# Nanobody variants against a DUF721 domain-containing protein

The surface our nanobody covers has two parts: a group of helices that mix hydrophobic and charged side chains, and an extended strand whose backbone is open to hydrogen bonding. They belong to a DUF721 domain-containing protein from the bacterial candidate phyla, and our sequence may be just one domain of it.

The target sequence: MKKIGHLLQNRKLTKKTPLDDKSLFYIFDRIIKEEYGNRGIENIKAEYLKGKKLFIKADNSNWANEIWLNRNNLIEKMNREIGSEEIDELSL

The starting nanobody: ELQLVESGGGLVQAGGSLTVSCAASGSGFSRYILGWSRQAPGKERELVAEIFPAGLTVYADTVKGRFTISRDNAKNTLYLQMNSLKPEDTAMYYCAAWNIHVSAGYVEYDWGQGTQVTVSG

A model of the two together, with the target as the first chain:
């Protein structure tokens, strides 16, 4: 539930910090909300990042199927918002 | 990294409008997620708005419909247009930028010094 802006409010005066999976999860959540609305973010969650693969949990088989069918579009949107080609797979 | 300088703050009457700007220097402006946060005296800093490299925007509920964030990558400038201003919008407004480097394993953060917005009435 916490927003990345909340993290910015508590940021230390360090210009670079080790990558926190939560920054990528936040971007994914924003894309899911844009694509599927509040029902999407209630049913689809990013779980963890391993390499360039983002692991997703869907609450039921209908949402899992929707994400699978739309996966390439979601990857493309995520990389556009990251600003570079950093994610190459969504895994359920 | 970016160096960020806010401007355009001032005194405005309730119901009025004001635009604050954030001028950036450095490289890679177009790759940064940009945002505005604010802090009123005695309160915690809160997110106001964010704009992503491809144009996705996020607004705090308290400003949605009244504030508009935008960016001009050619001018390395971030804007916040504030309409229908209320006394509770009085705060120091801060520009922020961050860039995620997944392969390199870090997040880069840059912050401005702030510009004061005071809404009277």
């Amino acid at each position: 539930m916490k927003k990345i802006g909340h993290l910015l409010q508590n940021r230390k005066l360090t210009k670079k910090t080790p990558l926190d999976d939560k920054s990528l999860f936040y971007i994914f959540d924003r894309i899911i909300k844009e694509e599927y609305g509040n029902r999407g973010i209630e049913n689809i969650k990013a779980e963890y990042l391993k390499g360039k693969k983002l692991f997703i949990k869907a609450d039921n088989s209908n949402w899992a199927n929707e994400i699978w069918l739309n996966r390439n579009n979601l990857i493309e949107k995520m990389n556009r918002e990251i600003g570079s080609e950093e994610i190459d797979e969504l895994s359920l | 990294e970016l160096q960020l300088v806010e401007s355009g703050g001032g005194l405005v009457q309730a119901g009025g409008s004001l635009t604050v700007s954030c001028a950036a220097s450095g490289s890679g402006f177009s790759r940064y997620i940009l945002g505005w946060s604010r802090q009123a005296p005695g309160k915690e800093r809160e997110l106001v708005a964010e704009i992503f490299p491809a144009g996705l925007t996020v607004y705090a509920d308290t400003v949605k419909g009244r504030f508009t964030i935008s960016r001009d990558n050619a001018k390395n400038t971030l804007y916040l247009q504030m309409n229908s201003l209320k006394p509770e919008d009085t705060a120091m407004y801060y520009c922020a930028a961050w860039n995620i480097h997944v392969s390199a394993g870090y997040v880069e953060y840059d912050w401005g010094q702030g510009t004061q917005v005071t809404v009277s009435g």

Every structure and outcome here is a computed view of the interface, with no laboratory measurement behind it. Residues are numbered sequentially along each chain, without an antibody numbering scheme.

At the start, the binder's CDR2 loop lies against the target's helices, around Tyr26, Arg30 and Glu81. Its CDR3 loop covers target Leu19 and Leu24 and pairs with the strand. Each variant is made from the best design so far and compared with it.

1. We begin in CDR2 with E50F. The binder's Glu50 rests against target Tyr26 and forms a hydrogen bond with it. The prediction is that this is probably a worse binder. The variant cannot be placed reliably on the target, so we can only infer the reason: phenylalanine adds bulk and has no oxygen to accept a bond from the tyrosine hydroxyl.

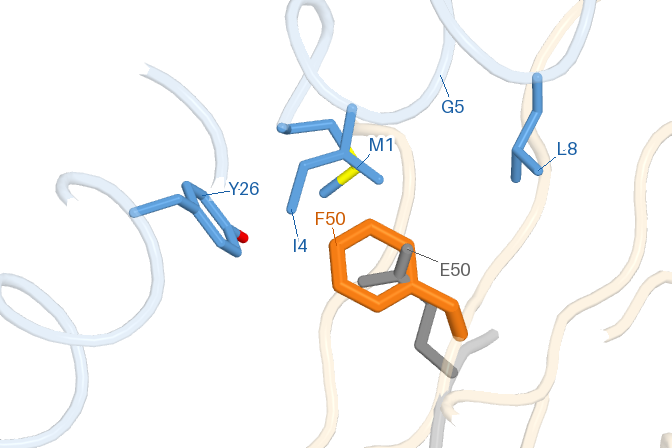
E50F, with the old side chain in gray, the new one in orange, and target residues including Ile4, Leu8 and Tyr26 in blue. Throughout, dashed lines are the polar contacts of just the one model drawn; the text goes by what most predictions agree on, which may be fewer bonds.

2. F52K puts lysine in place of a CDR2 ring that lies against target Tyr26, Ile27 and Glu81. The modelled interface after F52K is plausibly less stable, and no dependable pose emerges. Lysine might pair with the target's glutamate, but a thin, charged chain is probably a poor replacement for a broad hydrophobic face.

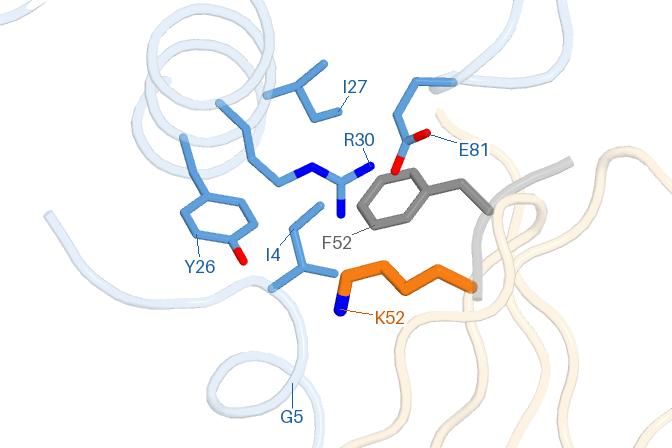
F52K beside target Tyr26, Ile27, Arg30 and Glu81.

3. Now consider L56S. Leu56, also in CDR2, touches target Arg30, Glu34 and Glu81. Binding-wise, the variant is predicted to be impaired, and its placement is uncertain. Charged side chains have nonpolar stems, and leucine probably covers these in a way that the short serine cannot.

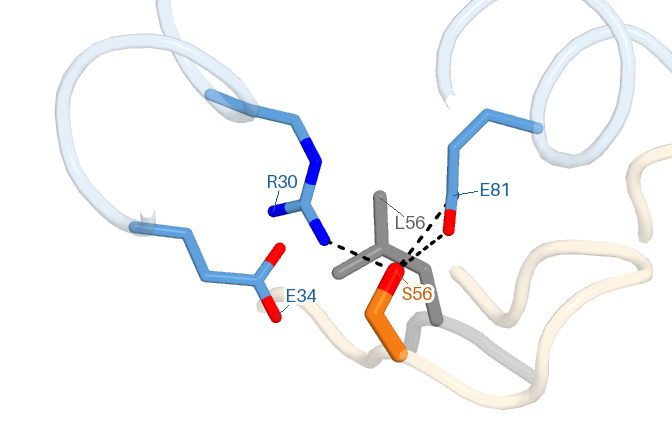
L56S with target Arg30, Glu34 and Glu81.

4. A54T changes a CDR2 alanine that sits against target Arg80 and Glu81 and bonds to the glutamate through its backbone. We get what is expected to be a worse binder. There is no trustworthy pose to inspect, but threonine branches right next to the backbone and may crowd this close approach.

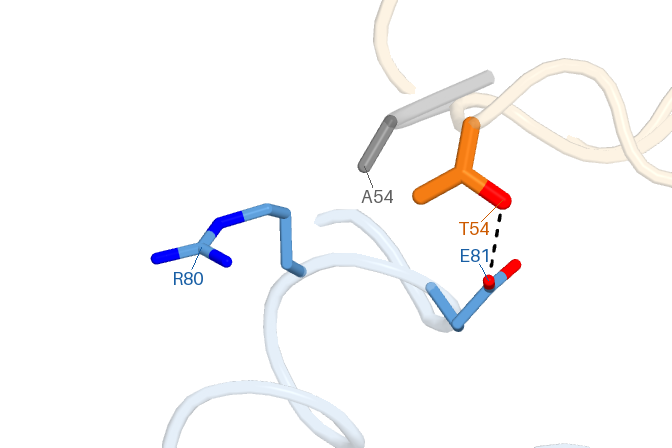
A54T next to target Arg80 and Glu81.

5. F52L and P53H come together in CDR2. Phe52 contacts target Tyr26, Ile27 and Glu81, while Pro53 leans on that same glutamate. The computed interface is plausibly less stable, so we stay with the starting design. The pose is unresolved. Losing the aromatic ring may hurt, as may fitting in a histidine, and we cannot separate the two.

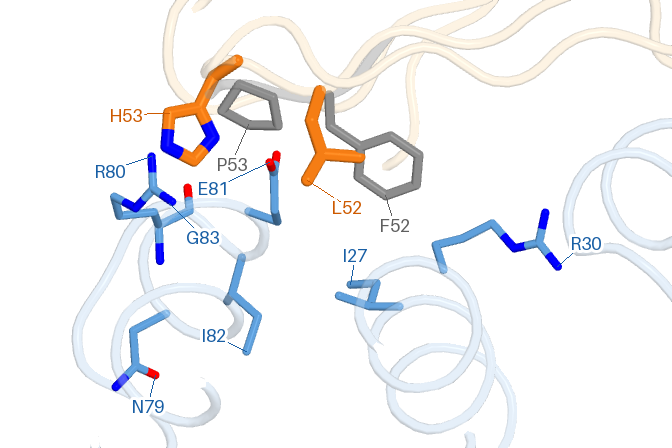
F52L and P53H laid onto the earlier design's pose, near target Ile27, Arg30, Glu81 and Ile82.

6. P53V changes only the proline, whose one partner is target Glu81. Predicted binding is improved, and we carry P53V forward. Val53 touches target Glu81, Ile82 and Gly83 and makes a backbone-to-backbone hydrogen bond with Glu81. The backbones of binder Gly55 and Leu56 now bond to that glutamate too, although a few contacts elsewhere go, including binder Phe52 with target Tyr26. Proline has no backbone NH and restricts a loop's shape, so valine probably lets CDR2 settle around the end of this helix.

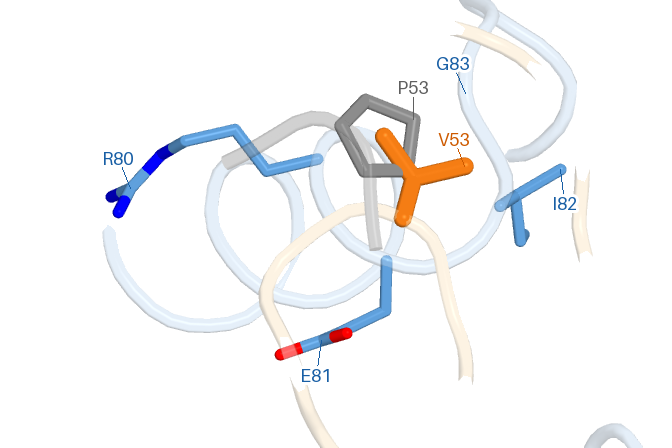
P53V with target Arg80, Glu81, Ile82 and Gly83.

7. We move to CDR3 for I100H and V102I. Ile100 touches target Leu19 and Leu24; Val102 touches target Leu49, Glu86 and Ile87, with a backbone bond to Glu86. The pair is predicted to make a worse binder. Ile102 keeps its partners and adds target Leu19 and Leu24, while His100 holds only Leu19, and binder Val53 loses target Ile82. A polar ring may suit this hydrophobic patch poorly, though either substitution could be responsible.

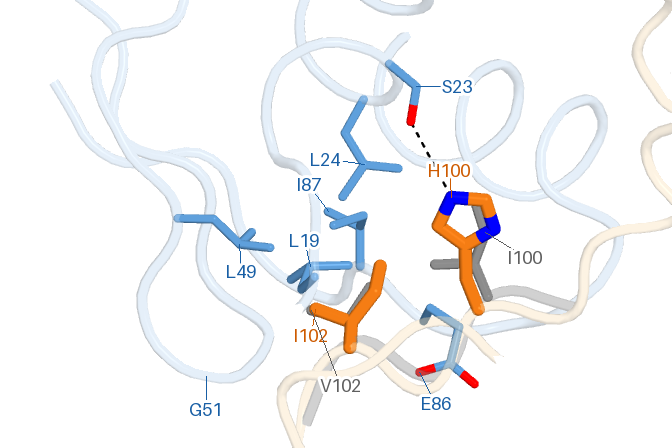
I100H and V102I among target Leu19, Leu24, Leu49, Glu86 and Ile87.

8. A54N takes us back to the CDR2 alanine, still against target Arg80 and Glu81. The interface after this substitution is modelled as far less stable, with no reliable pose. Asparagine offers hydrogen bonds but, like threonine, needs more room than alanine, and room may be what this site lacks.

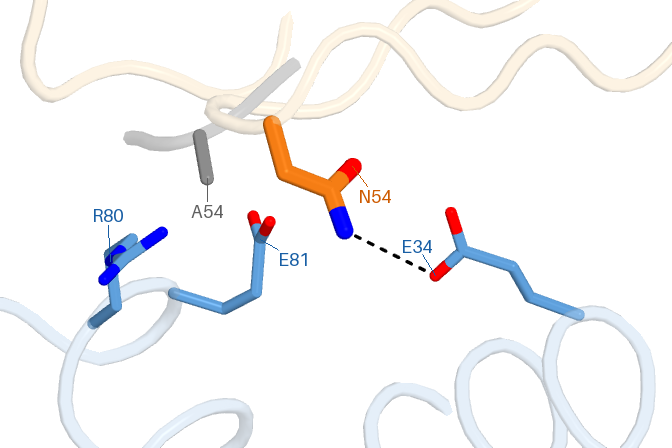
A54N near target Glu34, Arg80 and Glu81.

9. Here is L56S with Val53 in place. Leu56 now contacts target Ile27, Arg30 and Glu81, and its backbone bonds to Glu81. In terms of binding, the variant is computed to be impaired. Ser56 makes a hydrogen bond to target Glu81, but the leucine's packing disappears, as do the backbone bonds from binder Val53 and Gly55 to that glutamate. Some contacts return, notably with target Tyr26, yet they apparently cannot make up for a loosened loop.

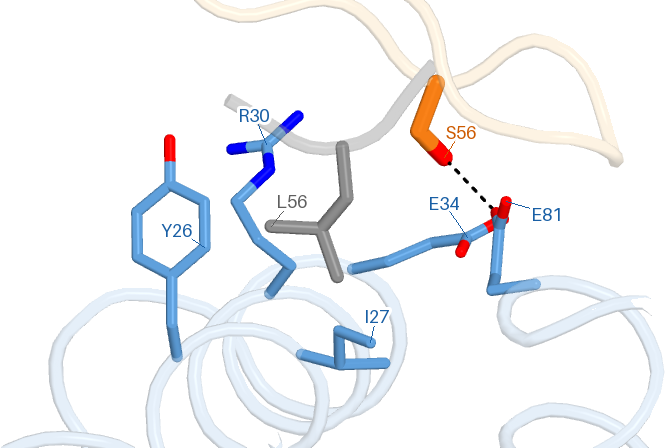
L56S with target Tyr26, Ile27, Arg30, Glu34 and Glu81.

10. A54H places a ring where the binder's alanine meets target Arg80 and Glu81. By prediction, this is probably a far worse binder. Its position on the target is unsettled. Three larger side chains have now done worse than alanine, which suggests a size limit, although all three are also more polar.

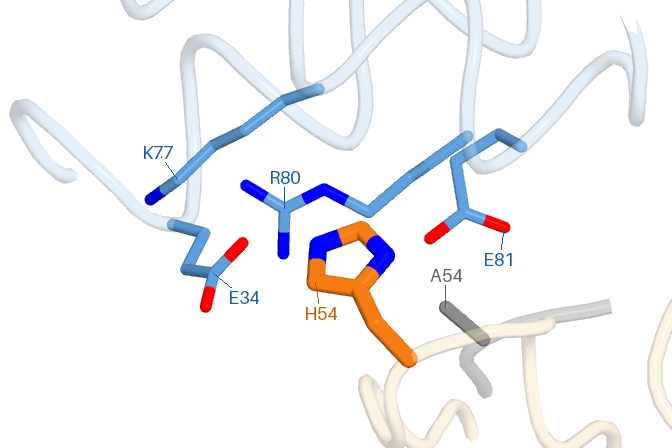
A54H beside target Glu34, Lys77, Arg80 and Glu81.

11. L56F exchanges one hydrophobic side chain for another, where CDR2 lies on target Ile27, Arg30 and Glu81. The predicted interface is much less stable, and we have no credible arrangement to examine. Being hydrophobic is evidently insufficient here; a wide, rigid ring may not fit the space that leucine occupies.

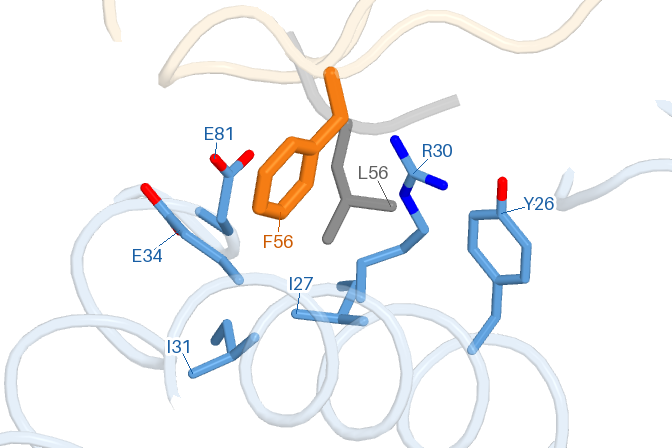
L56F among target Ile27, Arg30, Ile31, Glu34 and Glu81.

12. Y109W takes us to the strand. Tyr109, in CDR3, pairs its backbone with target Lys15 and rests on Thr17. Binding-wise, we expect this variant to be about unchanged, and it is not carried forward. Trp109 keeps both interactions, and adds packing with target Lys15 and a hydrogen bond to Thr17. Notice that extra contacts need not bring an advantage.

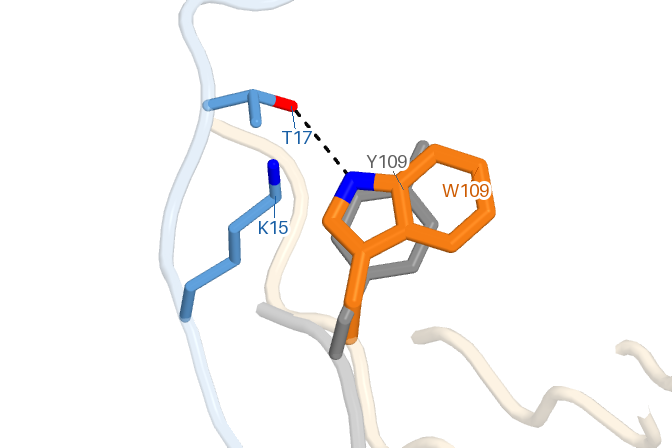
Y109W with target Lys15 and Thr17.

13. F52N and V107S alter both loops. In CDR2, Phe52 touches target Ile27 and Glu81; in CDR3, Val107 pairs with the backbone of target Thr17 and lies against Leu19. The computed result is probably a much worse binder, with no well-defined pose. Both substitutions trade hydrophobic surface for a smaller polar group, a likely cost that we cannot apportion between them.

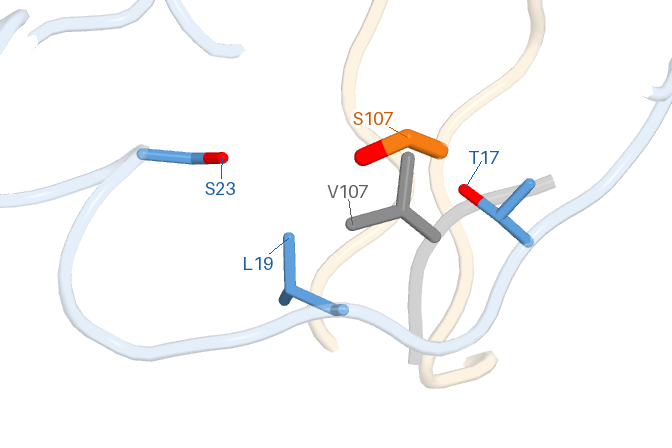
V107S near target Thr17, Leu19 and Ser23.

14. S103R lengthens a CDR3 residue that touches target Lys52. The modelled interface is plausibly more stable, and S103R joins P53V in the best design so far. Arg103 itself only grazes target Glu86. Elsewhere, binder Glu1 and Glu50 gain hydrogen bonds to target Thr14 and Tyr26, respectively, while binder Thr57 loses its bond to target Arg30. Attraction between the arginine and Glu86 may help, but the local contacts do not clearly explain the gain.

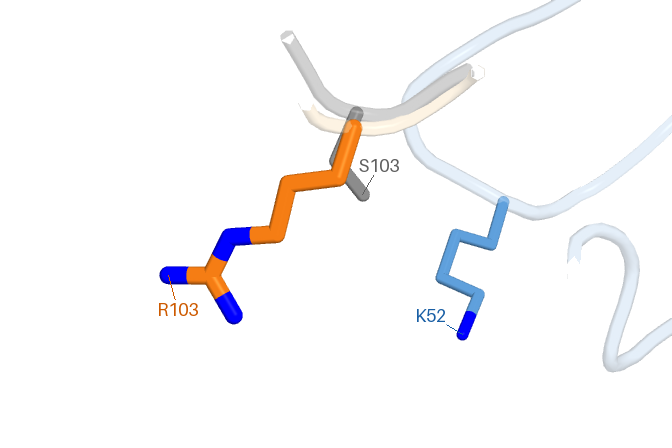
S103R beside target Lys52.

15. Y109R replaces the CDR3 tyrosine that lies on target Thr17 and pairs with Lys15. Binding is predicted to improve, so we keep this substitution too. Arg109 preserves the backbone pairing and reaches target Ser23 with a hydrogen bond, and binder Ile100 gains contact with the same serine. Since tryptophan makes little difference here, the benefit may come from a flexible chain with a charged, hydrogen-bonding tip.

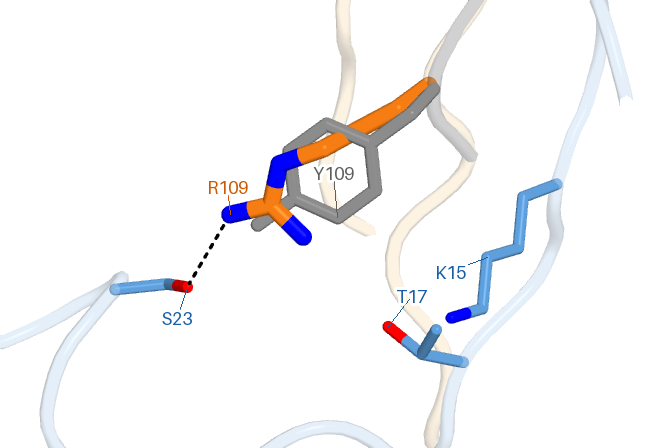
Y109R with target Lys15, Thr17 and Ser23.

16. L56K brings a positive charge to CDR2, where the leucine currently touches target Arg30, Glu34 and Glu81. The prediction points to a far worse binder, without a dependable pose. The target's two glutamates look inviting, but its arginine is close as well, and partly burying a charge is costly. Together with serine and phenylalanine, this suggests that both leucine's shape and its nonpolar character matter.

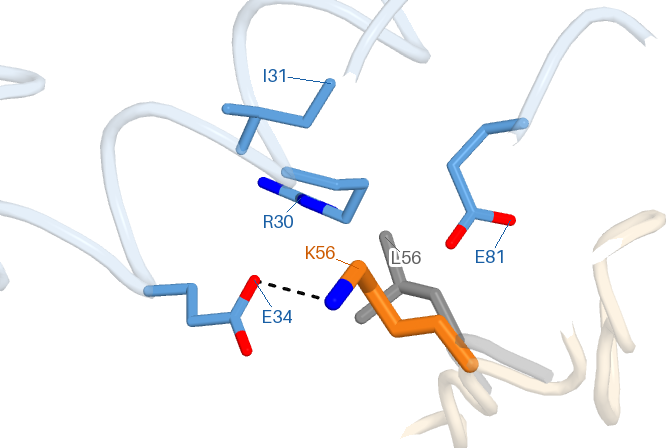
L56K among target Arg30, Ile31, Glu34 and Glu81.

17. V107I adds a single carbon to the CDR3 valine that pairs with target Thr17 and touches Leu19. The interface after V107I is computed to be far less stable. Ile107 retains both interactions, but binder Trp98, Ile100 and Glu108 lose contact with target Tyr26, Ser23 and Lys16, respectively. The added bulk may nudge the whole loop, though the contacts at this position do not explain so large a drop.

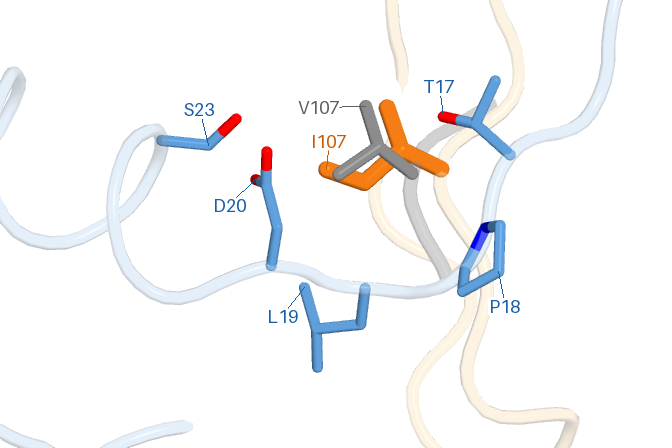
V107I near target Thr17, Pro18, Leu19 and Ser23.

18. I100V and D110F both lie in CDR3. Ile100 contacts target Ser23, Leu24 and Ile27, and Asp110 touches target Thr14 and hydrogen-bonds to it. Binding-wise, the variant is predicted to be improved, and both substitutions stay. Val100 only brushes its surroundings, while Phe110 lies against target Thr14. Binder Arg109 gains a backbone bond to Thr14 and gives up target Ser23; framework Trp111 settles on target Leu13 and Thr14, and binder Glu1 leaves that threonine. A closer fit along the strand may explain the result, but neither substitution is tested alone.

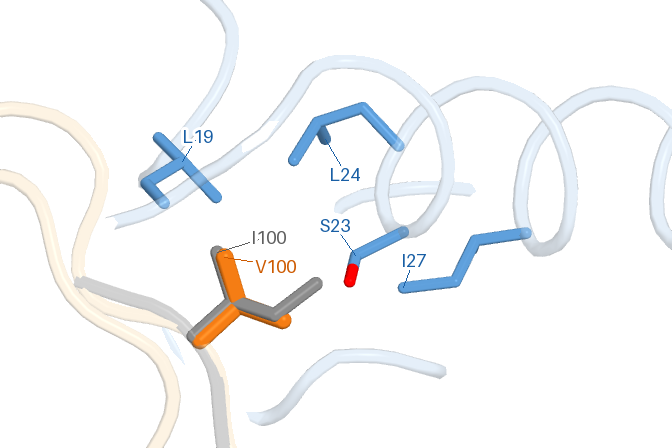
I100V with target Leu19, Ser23, Leu24 and Ile27.

The best design overall carries P53V, I100V, S103R, Y109R and D110F. In the predictions it ranks far above the start, and its interface is modelled with confidence.

Its sequence: ELQLVESGGGLVQAGGSLTVSCAASGSGFSRYILGWSRQAPGKERELVAEIFVAGLTVYADTVKGRFTISRDNAKNTLYLQMNSLKPEDTAMYYCAAWNVHVRAGYVERFWGQGTQVTVSG

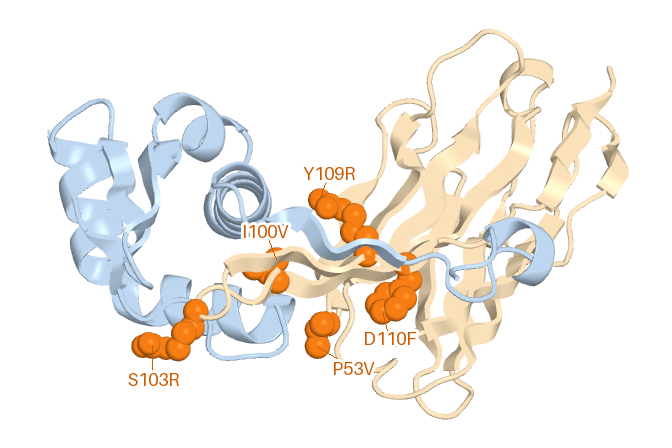
The whole final complex, with the target in pale blue, the binder in pale orange, and side chains that differ from the start as orange spheres.

So what does this target want from a binder? On its helices, the predictions favor a CDR2 whose backbone gathers around target Glu81, with valine in preference to proline at binder position 53, a small alanine at 54 and leucine at 56. Next to these, they favor keeping Glu50 as a hydrogen-bond partner for target Tyr26, and the ring of Phe52 over target Tyr26 and Ile27.

Along the strand, they favor backbone pairing, which runs from binder Gly105, Val107, Arg109 and Trp111 to target Leu19, Thr17, Lys15 and Leu13. Compact valines at binder positions 102 and 107 cover target Leu19. Arginine is preferred at 109 and, for less clear reasons, at 103, while Val100 and Phe110 are supported only as a pair.

The predictions argue against enlarging the binder's Ala54 or Val107, making Leu56 small, aromatic or positively charged, putting phenylalanine at 50, or putting lysine at 52. Above all, they favor side chains that fit without disturbing the backbone hydrogen bonds or the packing around them.